# Tuning a minibinder against a HicB-like antitoxin

Target, a bacterial HicB-like antitoxin domain-containing protein: MGKRKVDLKYRLEINWSPEDSCYVVNVPELPGCVTHGDSPEHAVKMAEEAIDAYIESLKARKLPVPKPMSEKQFSGKIPLRIDPVLHRDLAIKANIQGLSLNRLIEQKLKKTG

Starting binder, 66 residues: SLVERLRAVLRRLEAESGDDPAVNAAIEFYRDVLESEGPSKRVLEFAIDSVEVILRQVRRERRRRQ

In silico complex, binder last:
Amino acid sequence: MGKRKVDLKYRLEINWSPEDSCYVVNVPELPGCVTHGDSPEHAVKMAEEAIDAYIESLKARKLPVPKPMSEKQFSGKIPLRIDPVLHRDLAIKANIQGLSLNRLIEQKLKKTG
Amino acid sequence: SLVERLRAVLRRLEAESGDDPAVNAAIEFYRDVLESEGPSKRVLEFAIDSVEVILRQVRRERRRRQ
């Protein structure tokens, strides 16, 4: 018997609920997929079953299964609309610094805030 | 029956929910399960459990806001 019956790729949020005396598991990438367990280990097992049932329901209804964030491919392309004056100012600054507009914007975004 | 149980607990969640987008998305998901043809026993049991957990959370949050 395999140690892993389902390869979990969705993020799990597990929190203790003092009011219910159990661990509540939320699967944020699958809206509405919530379950609980008596221990953290039990909660993970319940989450595996809940995810399987959630996906079964989506497939039976011919609805798309959300791709886990861990499996998503990010192209790095973002459609962006900004004020035309800001666009011009950024282009001028990029030119002065010998950078492409995209490179300058990326540099500024790497600073938190 | 499991269908009747899910319908009952979902109706309570619908009546007690506010404007939380996550809760409303869950309501829509499980309403669609009820309206689908022949959901399995496993899906219905999971759905009832999930809706009950969410309902307790909604009720608890409402008490905190008062």

The site spans a target helix (Glu49 to Arg61), a loop and strand (Pro31 to His36), and an acidic loop (Glu19 and Asp20). The binder meets it with its second and third helices and the loop between them. Every structure and binding call here comes from prediction, not measurement.

## Ala26Glu + Tyr30Leu

Binder Ala26 grazes target Gly32, while Tyr30 rests on that glycine and hydrogen-bonds to its backbone. With these swaps, the binder is predicted to hold the target more loosely than the starting design.

Glu26 packs on target Pro31 and Gly32, but Leu30 hardly reaches Gly32. Losing the tyrosine's hydrogen bond is a plausible cost, though neither swap is tested alone.

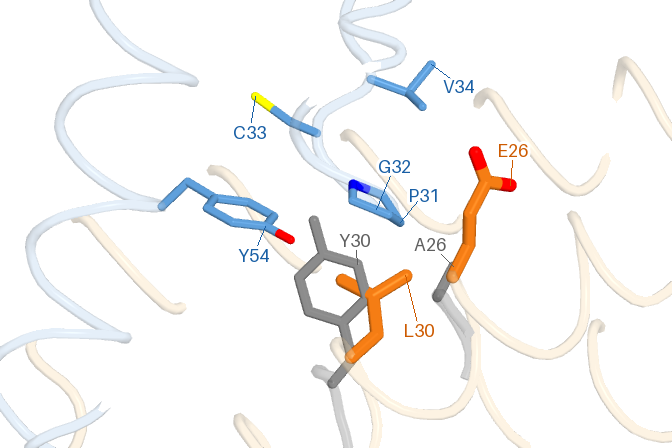
Ala26Glu + Tyr30Leu near target Pro31 and Gly32, with old side chains gray, new ones orange and target residues blue. In every panel, a dashed line is a polar contact in that particular model; the discussion ignores those that don't recur across predictions.

## Val33Met + Ser40Glu + Arg60Met

Binder Val33 brushes target Ser57 and Arg61, Ser40 hydrogen-bonds to target Glu56, and Arg60 forms salt bridges with target Glu19 and Asp20. Predicted binding is flat against the starting design, which stays.

Met33 remains peripheral, Glu40 sits near the like-charged Glu56, and Met60 packs on Glu19 without salt bridges. Those polar contacts seem dispensable here, unless new packing elsewhere compensates.

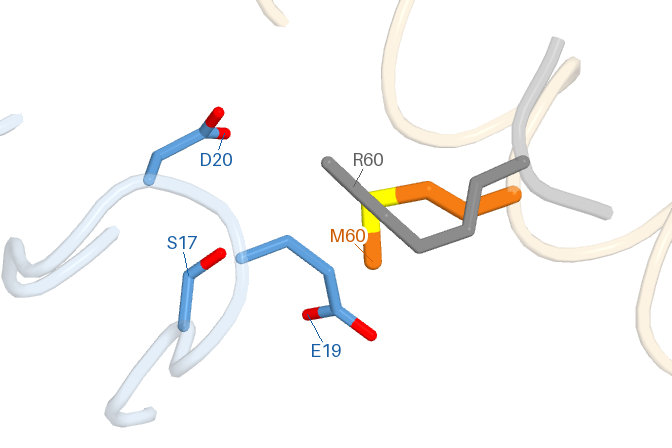
Arg60Met beside target Ser17, Glu19 and Asp20.

## Ser50Ala + Val53Leu

Binder Ser50 hydrogen-bonds to the backbone of target Val34, and Val53 packs on target Val34 and His36. The predicted outcome is an improvement, making this the best design so far.

Ala50 gives up the hydrogen bond and only skims Gly32 and Val34, while Leu53 adds target Thr35 to its contacts. The longer side chain probably covers the strand better, though either swap could be responsible. Both carry forward.

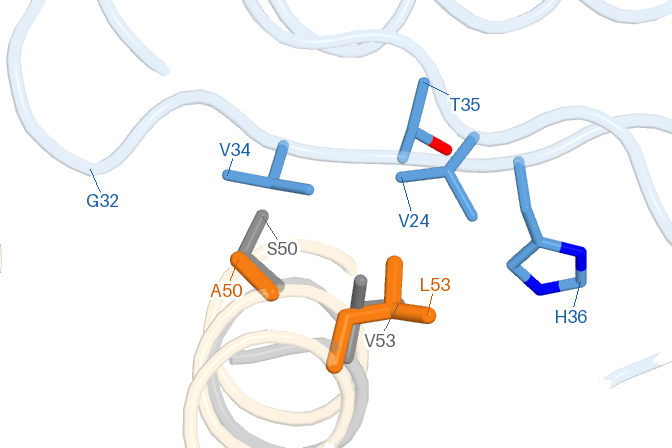
Ser50Ala + Val53Leu against target Gly32, Val34, Thr35 and His36.

## Ala26Ser + Asp32Glu + Ile54Thr

Binder Ala26 lies at the edge of target Gly32, Asp32 packs and pairs with target Arg61, and Ile54 rests on target Val34. This design likely ranks below the best design so far.

Ser26 still grazes Gly32. Glu32 keeps the salt bridge without the packing, and Thr54 draws back from Val34. The thinner packing may matter, but no single swap can be blamed.

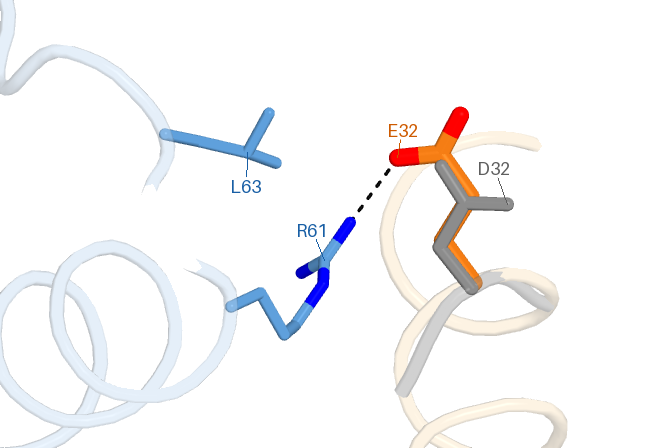
Asp32Glu beside target Arg61 and Leu63.

## Phe46Tyr + Ala50Lys

Binder Phe46 packs on target Ala50 and Ala53, and the binder's own Ala50 lightly touches target Gly32 and Val34. Predicted binding deteriorates sharply.

No reliable complex emerges, so new contacts are unknown. A hydroxyl and a long charged side chain may both be hard to bury against this nonpolar patch.

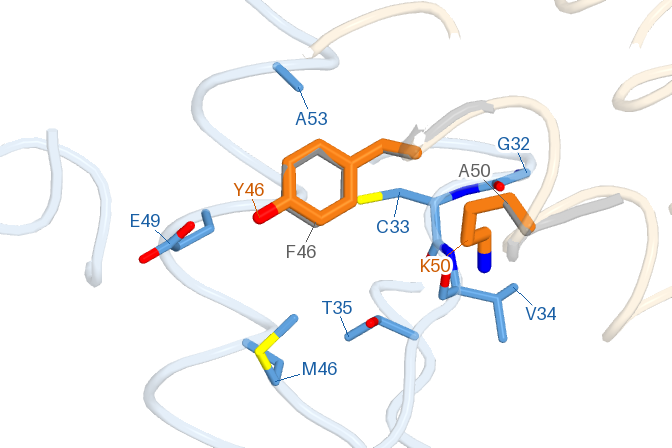
Phe46Tyr + Ala50Lys laid onto the earlier design's pose, near target Gly32, Val34 and Ala53.

## Ser17Ala + Asp32Glu

Binder Ser17 has no lasting target contact, and Asp32 pairs with target Arg61. Introducing these swaps is expected to leave binding intact, and neither is kept.

Ala17 stays clear of the target. Glu32 preserves the salt bridge, although binder Phe29 loses its backbone hydrogen bond to Arg61. Either acid appears to serve at position 32.

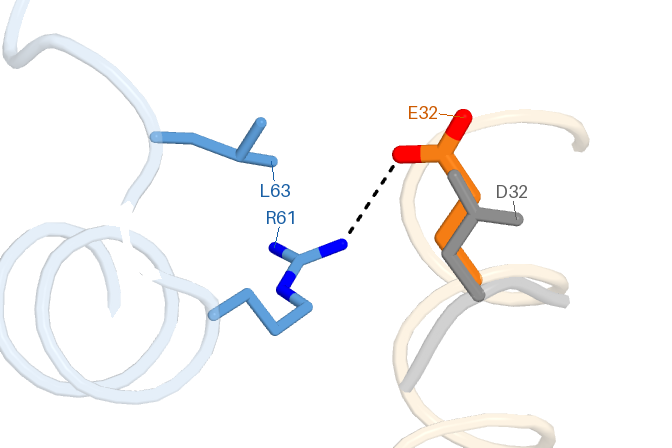
Asp32Glu with target Arg61 and Leu63.

## Ala26Ser + Ser36Asp

Binder Ala26 skims target Gly32, and Ser36, in the connecting loop, packs on target Arg61. The model has this variant binding more loosely than the best design so far.

Ser26 gains a hydrogen bond to the Gly32 backbone, but Asp36 only brushes target Ala60 and Arg61, and binder Phe29 loses its backbone bond to Arg61. A disturbed fit around that arginine may outweigh the gain.

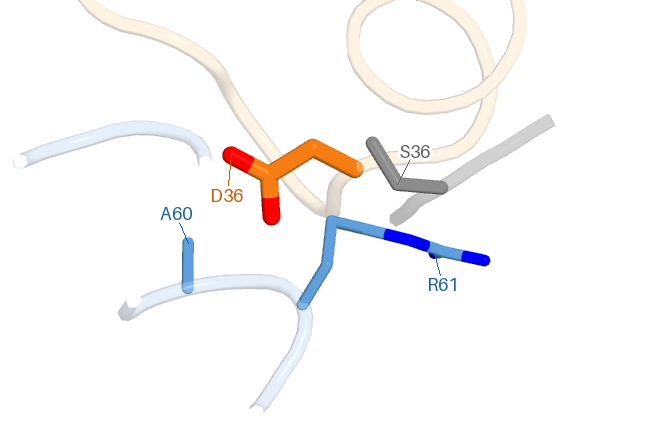
Ser36Asp near target Ala60 and Arg61.

## Asp32Glu + Ser36Asp + Ile54Thr

Binder Asp32 and Ser36 both contact target Arg61, while Ile54 packs on target Val34. Computed binding is down against the best design so far.

Glu32 and Asp36 both pack on Arg61, with the salt bridge coming only from Glu32, and Thr54 loosens from Val34. The extra acid gains no ion pair and may repel its acidic neighbor.

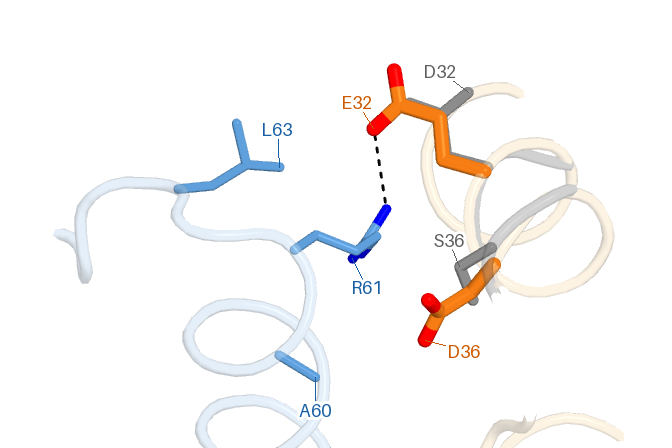
Asp32Glu + Ser36Asp around target Ala60, Arg61 and Leu63.

## Ser36Asp + Arg60Lys

Binder Ser36 leans on target Arg61, and Arg60 packs on target Glu19 and pairs with Asp20. The predicted result is a decline.

Both new residues keep those contacts, and Lys60 adds a hydrogen bond to target Ser17, so the contacts don't explain the drop. Ser36Asp has now appeared in three weaker designs, which makes it a suspect.

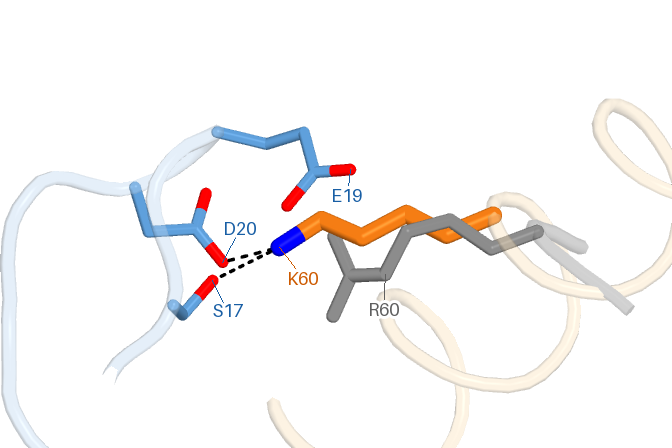
Arg60Lys next to target Ser17, Glu19 and Asp20.

## Phe29Leu + Leu53Ile + Arg64Tyr

Binder Phe29 spans target Tyr54, Leu58 and Arg61, Leu53 covers target Val34 through His36, and Arg64 makes no consistent contact. This variant likely ranks far below the best design so far.

Ile53 keeps the strand contacts and Tyr64 grazes target Glu19. Leu29 retains a backbone bond to Arg61 but packs only on Tyr54, and binder Asp32 loses its salt bridge. Leucine is probably too small to replace the ring.

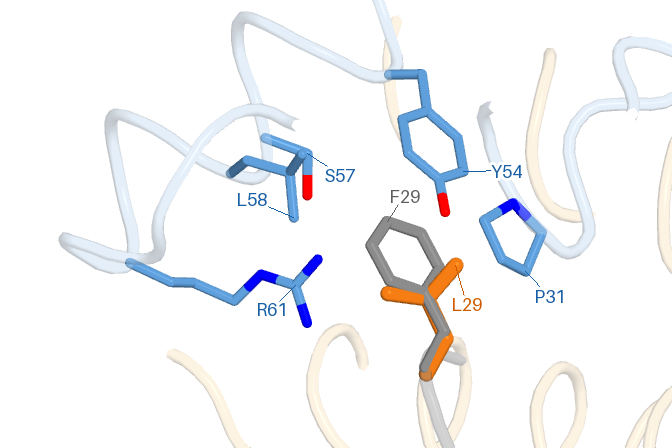
Phe29Leu facing target Tyr54, Leu58 and Arg61.

## Ala25Trp + Phe29Lys

Binder Ala25 just reaches target Pro31, and Phe29 lies across target Tyr54, Leu58 and Arg61. Modelled binding deteriorates severely.

The prediction settles on no trustworthy arrangement. Lysine would trade aromatic packing for a positive charge near Arg61, and tryptophan may crowd Pro31.

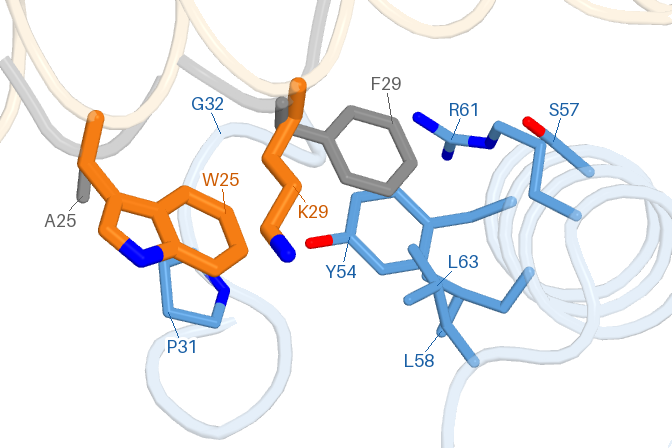
Ala25Trp + Phe29Lys near target Pro31, Tyr54, Leu58 and Arg61.

## Ser40Ala + Arg42Glu + Phe46Tyr

Binder Ser40 hydrogen-bonds to target Glu56, Arg42 pairs with target Asp52 and Glu56, and Phe46 sits on target Ala50 and Ala53. These swaps are expected to lower binding greatly.

The binder has no dependable placement. Glu42 would face two acids, Ala40 lacks the hydroxyl for its bond, and Tyr46 again adds polarity to a nonpolar contact. Any of these could contribute.

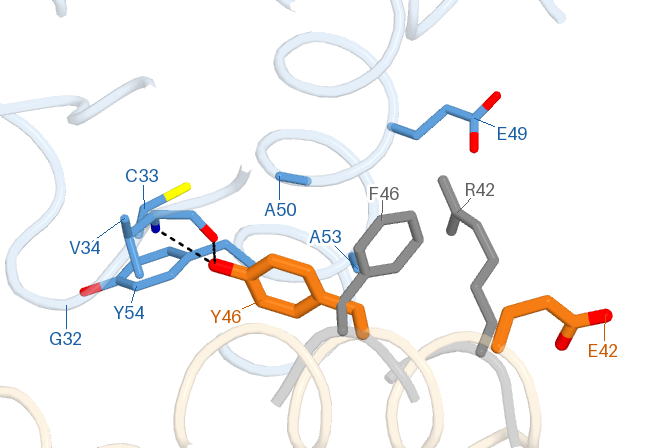
Arg42Glu + Phe46Tyr near target Glu49, Ala50, Ala53 and Tyr54.

## Asp49Val + Val51Thr + Ile54Thr

In the best design so far, binder Asp49 and Val51 have no stable target contact, and Ile54 packs on target Val34. The variant is predicted to bind more tightly, so all three swaps carry forward.

Val49 brushes target Thr35 and His36, Thr51 makes no lasting contact, and Thr54 only skims Val34. Binder Ala50 now packs on Val34, while Phe29 gains target Ser57 and loses its backbone bond to Arg61. Removing an unpaired charge beside the strand may help. Ile54Thr also appears in two weaker designs, so it is a less convincing explanation.

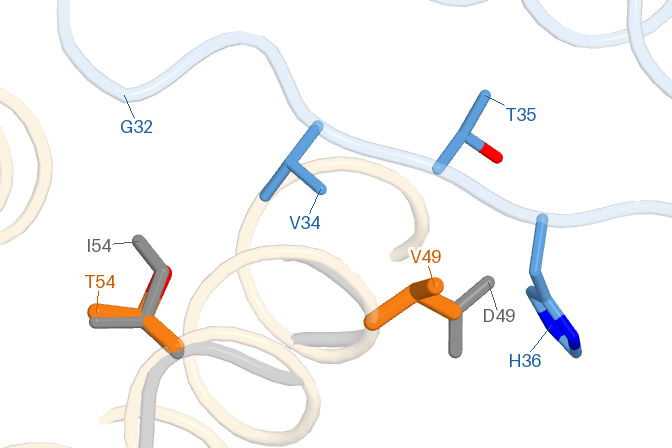
Asp49Val + Ile54Thr alongside target Val34, Thr35 and His36.

## Arg42Tyr + Ala50Phe

Binder Arg42 packs on target Asp52 and pairs with Glu56, while binder Ala50 sits on target Val34. Predicted binding is far down against the best design so far.

Tyr42 hydrogen-bonds to the target Glu49 backbone but loses the salt bridge. Phe50 reaches target Cys33 and Tyr54, the very residues binder Phe46 now loses. The new ring seems to displace the existing one.

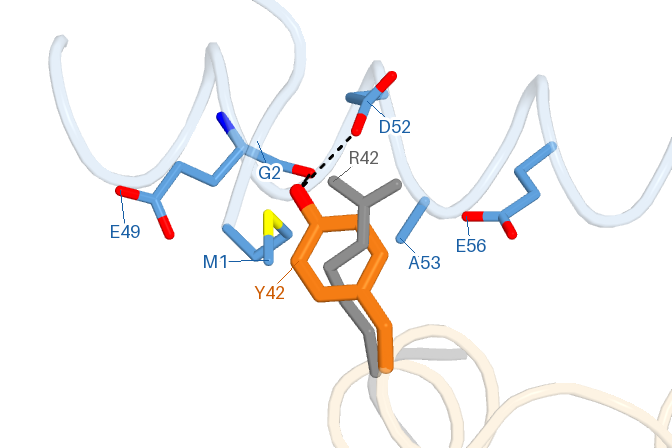
Arg42Tyr beside target Glu49, Asp52, Ala53 and Glu56.

## Phe46Leu + Ala50Pro

Binder Phe46 nestles among target Cys33, Ala50, Ala53 and Tyr54, with binder Ala50 against target Val34. The computed outcome is a steep decline.

No credible binding pose is found. Leucine may underfill the ring's space, and proline, which lacks a backbone NH, probably distorts the third helix.

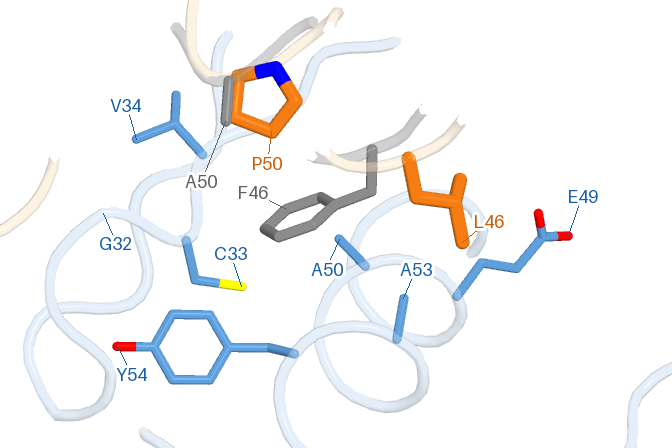
Phe46Leu + Ala50Pro near target Cys33, Val34, Ala53 and Tyr54.

## Ala26Lys + Phe46Leu + Arg56Tyr

Binder Ala26 grazes target Pro31 and Gly32, Phe46 fills the space between target Cys33 and Tyr54, and Arg56 pairs with target Asp20. This design likely ranks far below the best design so far.

Again the pose is too uncertain to read. Phe46Leu is the common factor with the previous design, although a bulky Lys26 or the loss of Arg56's charge could also hurt.

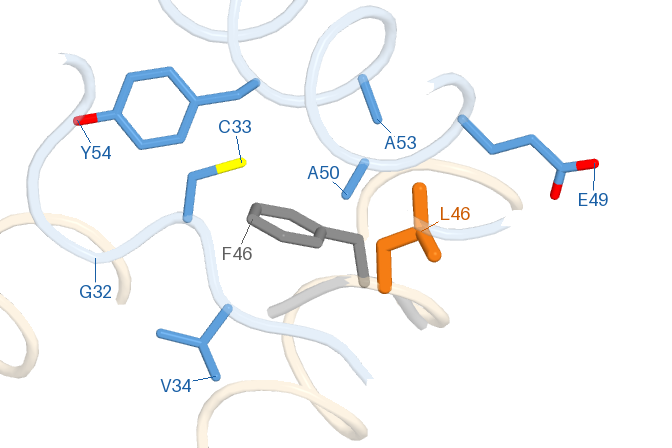
Phe46Leu among target Cys33, Ala50, Ala53 and Tyr54.

## Ser40Asp + Arg60Lys

Binder Ser40 hydrogen-bonds to target Glu56, and Arg60 contacts target Glu19 and Asp20. Predicted binding deteriorates markedly.

Lys60 pairs with both acids and hydrogen-bonds to target Ser17. Asp40 lands near Glu56, and binder Val43 loses its packing there. Repulsion is plausible, yet Glu40 was tolerated earlier, so charge alone is an incomplete explanation. Lys60, also present in another weaker design, cannot be cleared.

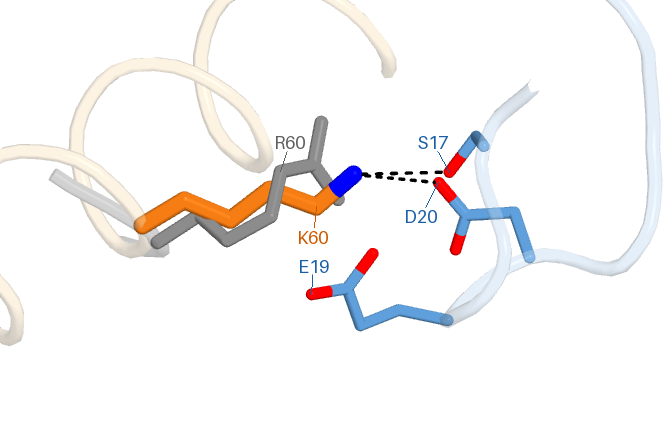
Arg60Lys with target Ser17, Glu19 and Asp20.

## The overall best design

The best design carries Asp49Val + Ser50Ala + Val51Thr + Val53Leu + Ile54Thr. It is predicted to bind far better than the start, with a confidently modelled interface.

Final sequence: SLVERLRAVLRRLEAESGDDPAVNAAIEFYRDVLESEGPSKRVLEFAIVATELTLRQVRRERRRRQ

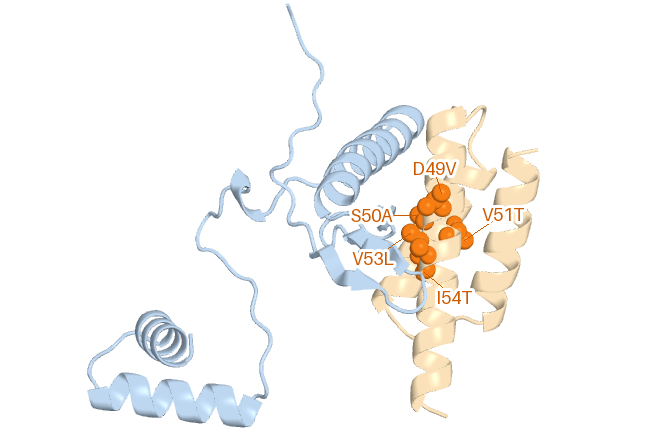
The final complex, with the target pale blue, the binder pale orange and side chains that differ from the start as orange spheres.

## What this target wants

The predictions favor two phenylalanine anchors on the binder: Phe29 against target Tyr54, Ser57, Leu58 and Arg61, and Phe46 against target Cys33, Ala50, Ala53 and Tyr54. Every design replacing either fares far worse, though always alongside other swaps.

Along target Val34 to His36, they favor a nonpolar binder face, with a small Ala50, a longer Leu53 and valine in place of Asp49. Around it, the favored design keeps Tyr30 bonded to the target Gly32 backbone, an acid at 32 for target Arg61, and Ser40 and Arg42 facing target Glu56. Binder Arg56 and Arg60 meet the acidic loop, although position 60 appears to tolerate methionine.

On the same combined evidence, the predictions argue against bulk, charge or proline at binder position 50, replacing Ala26 or Arg42, and aspartate at 36 or 40.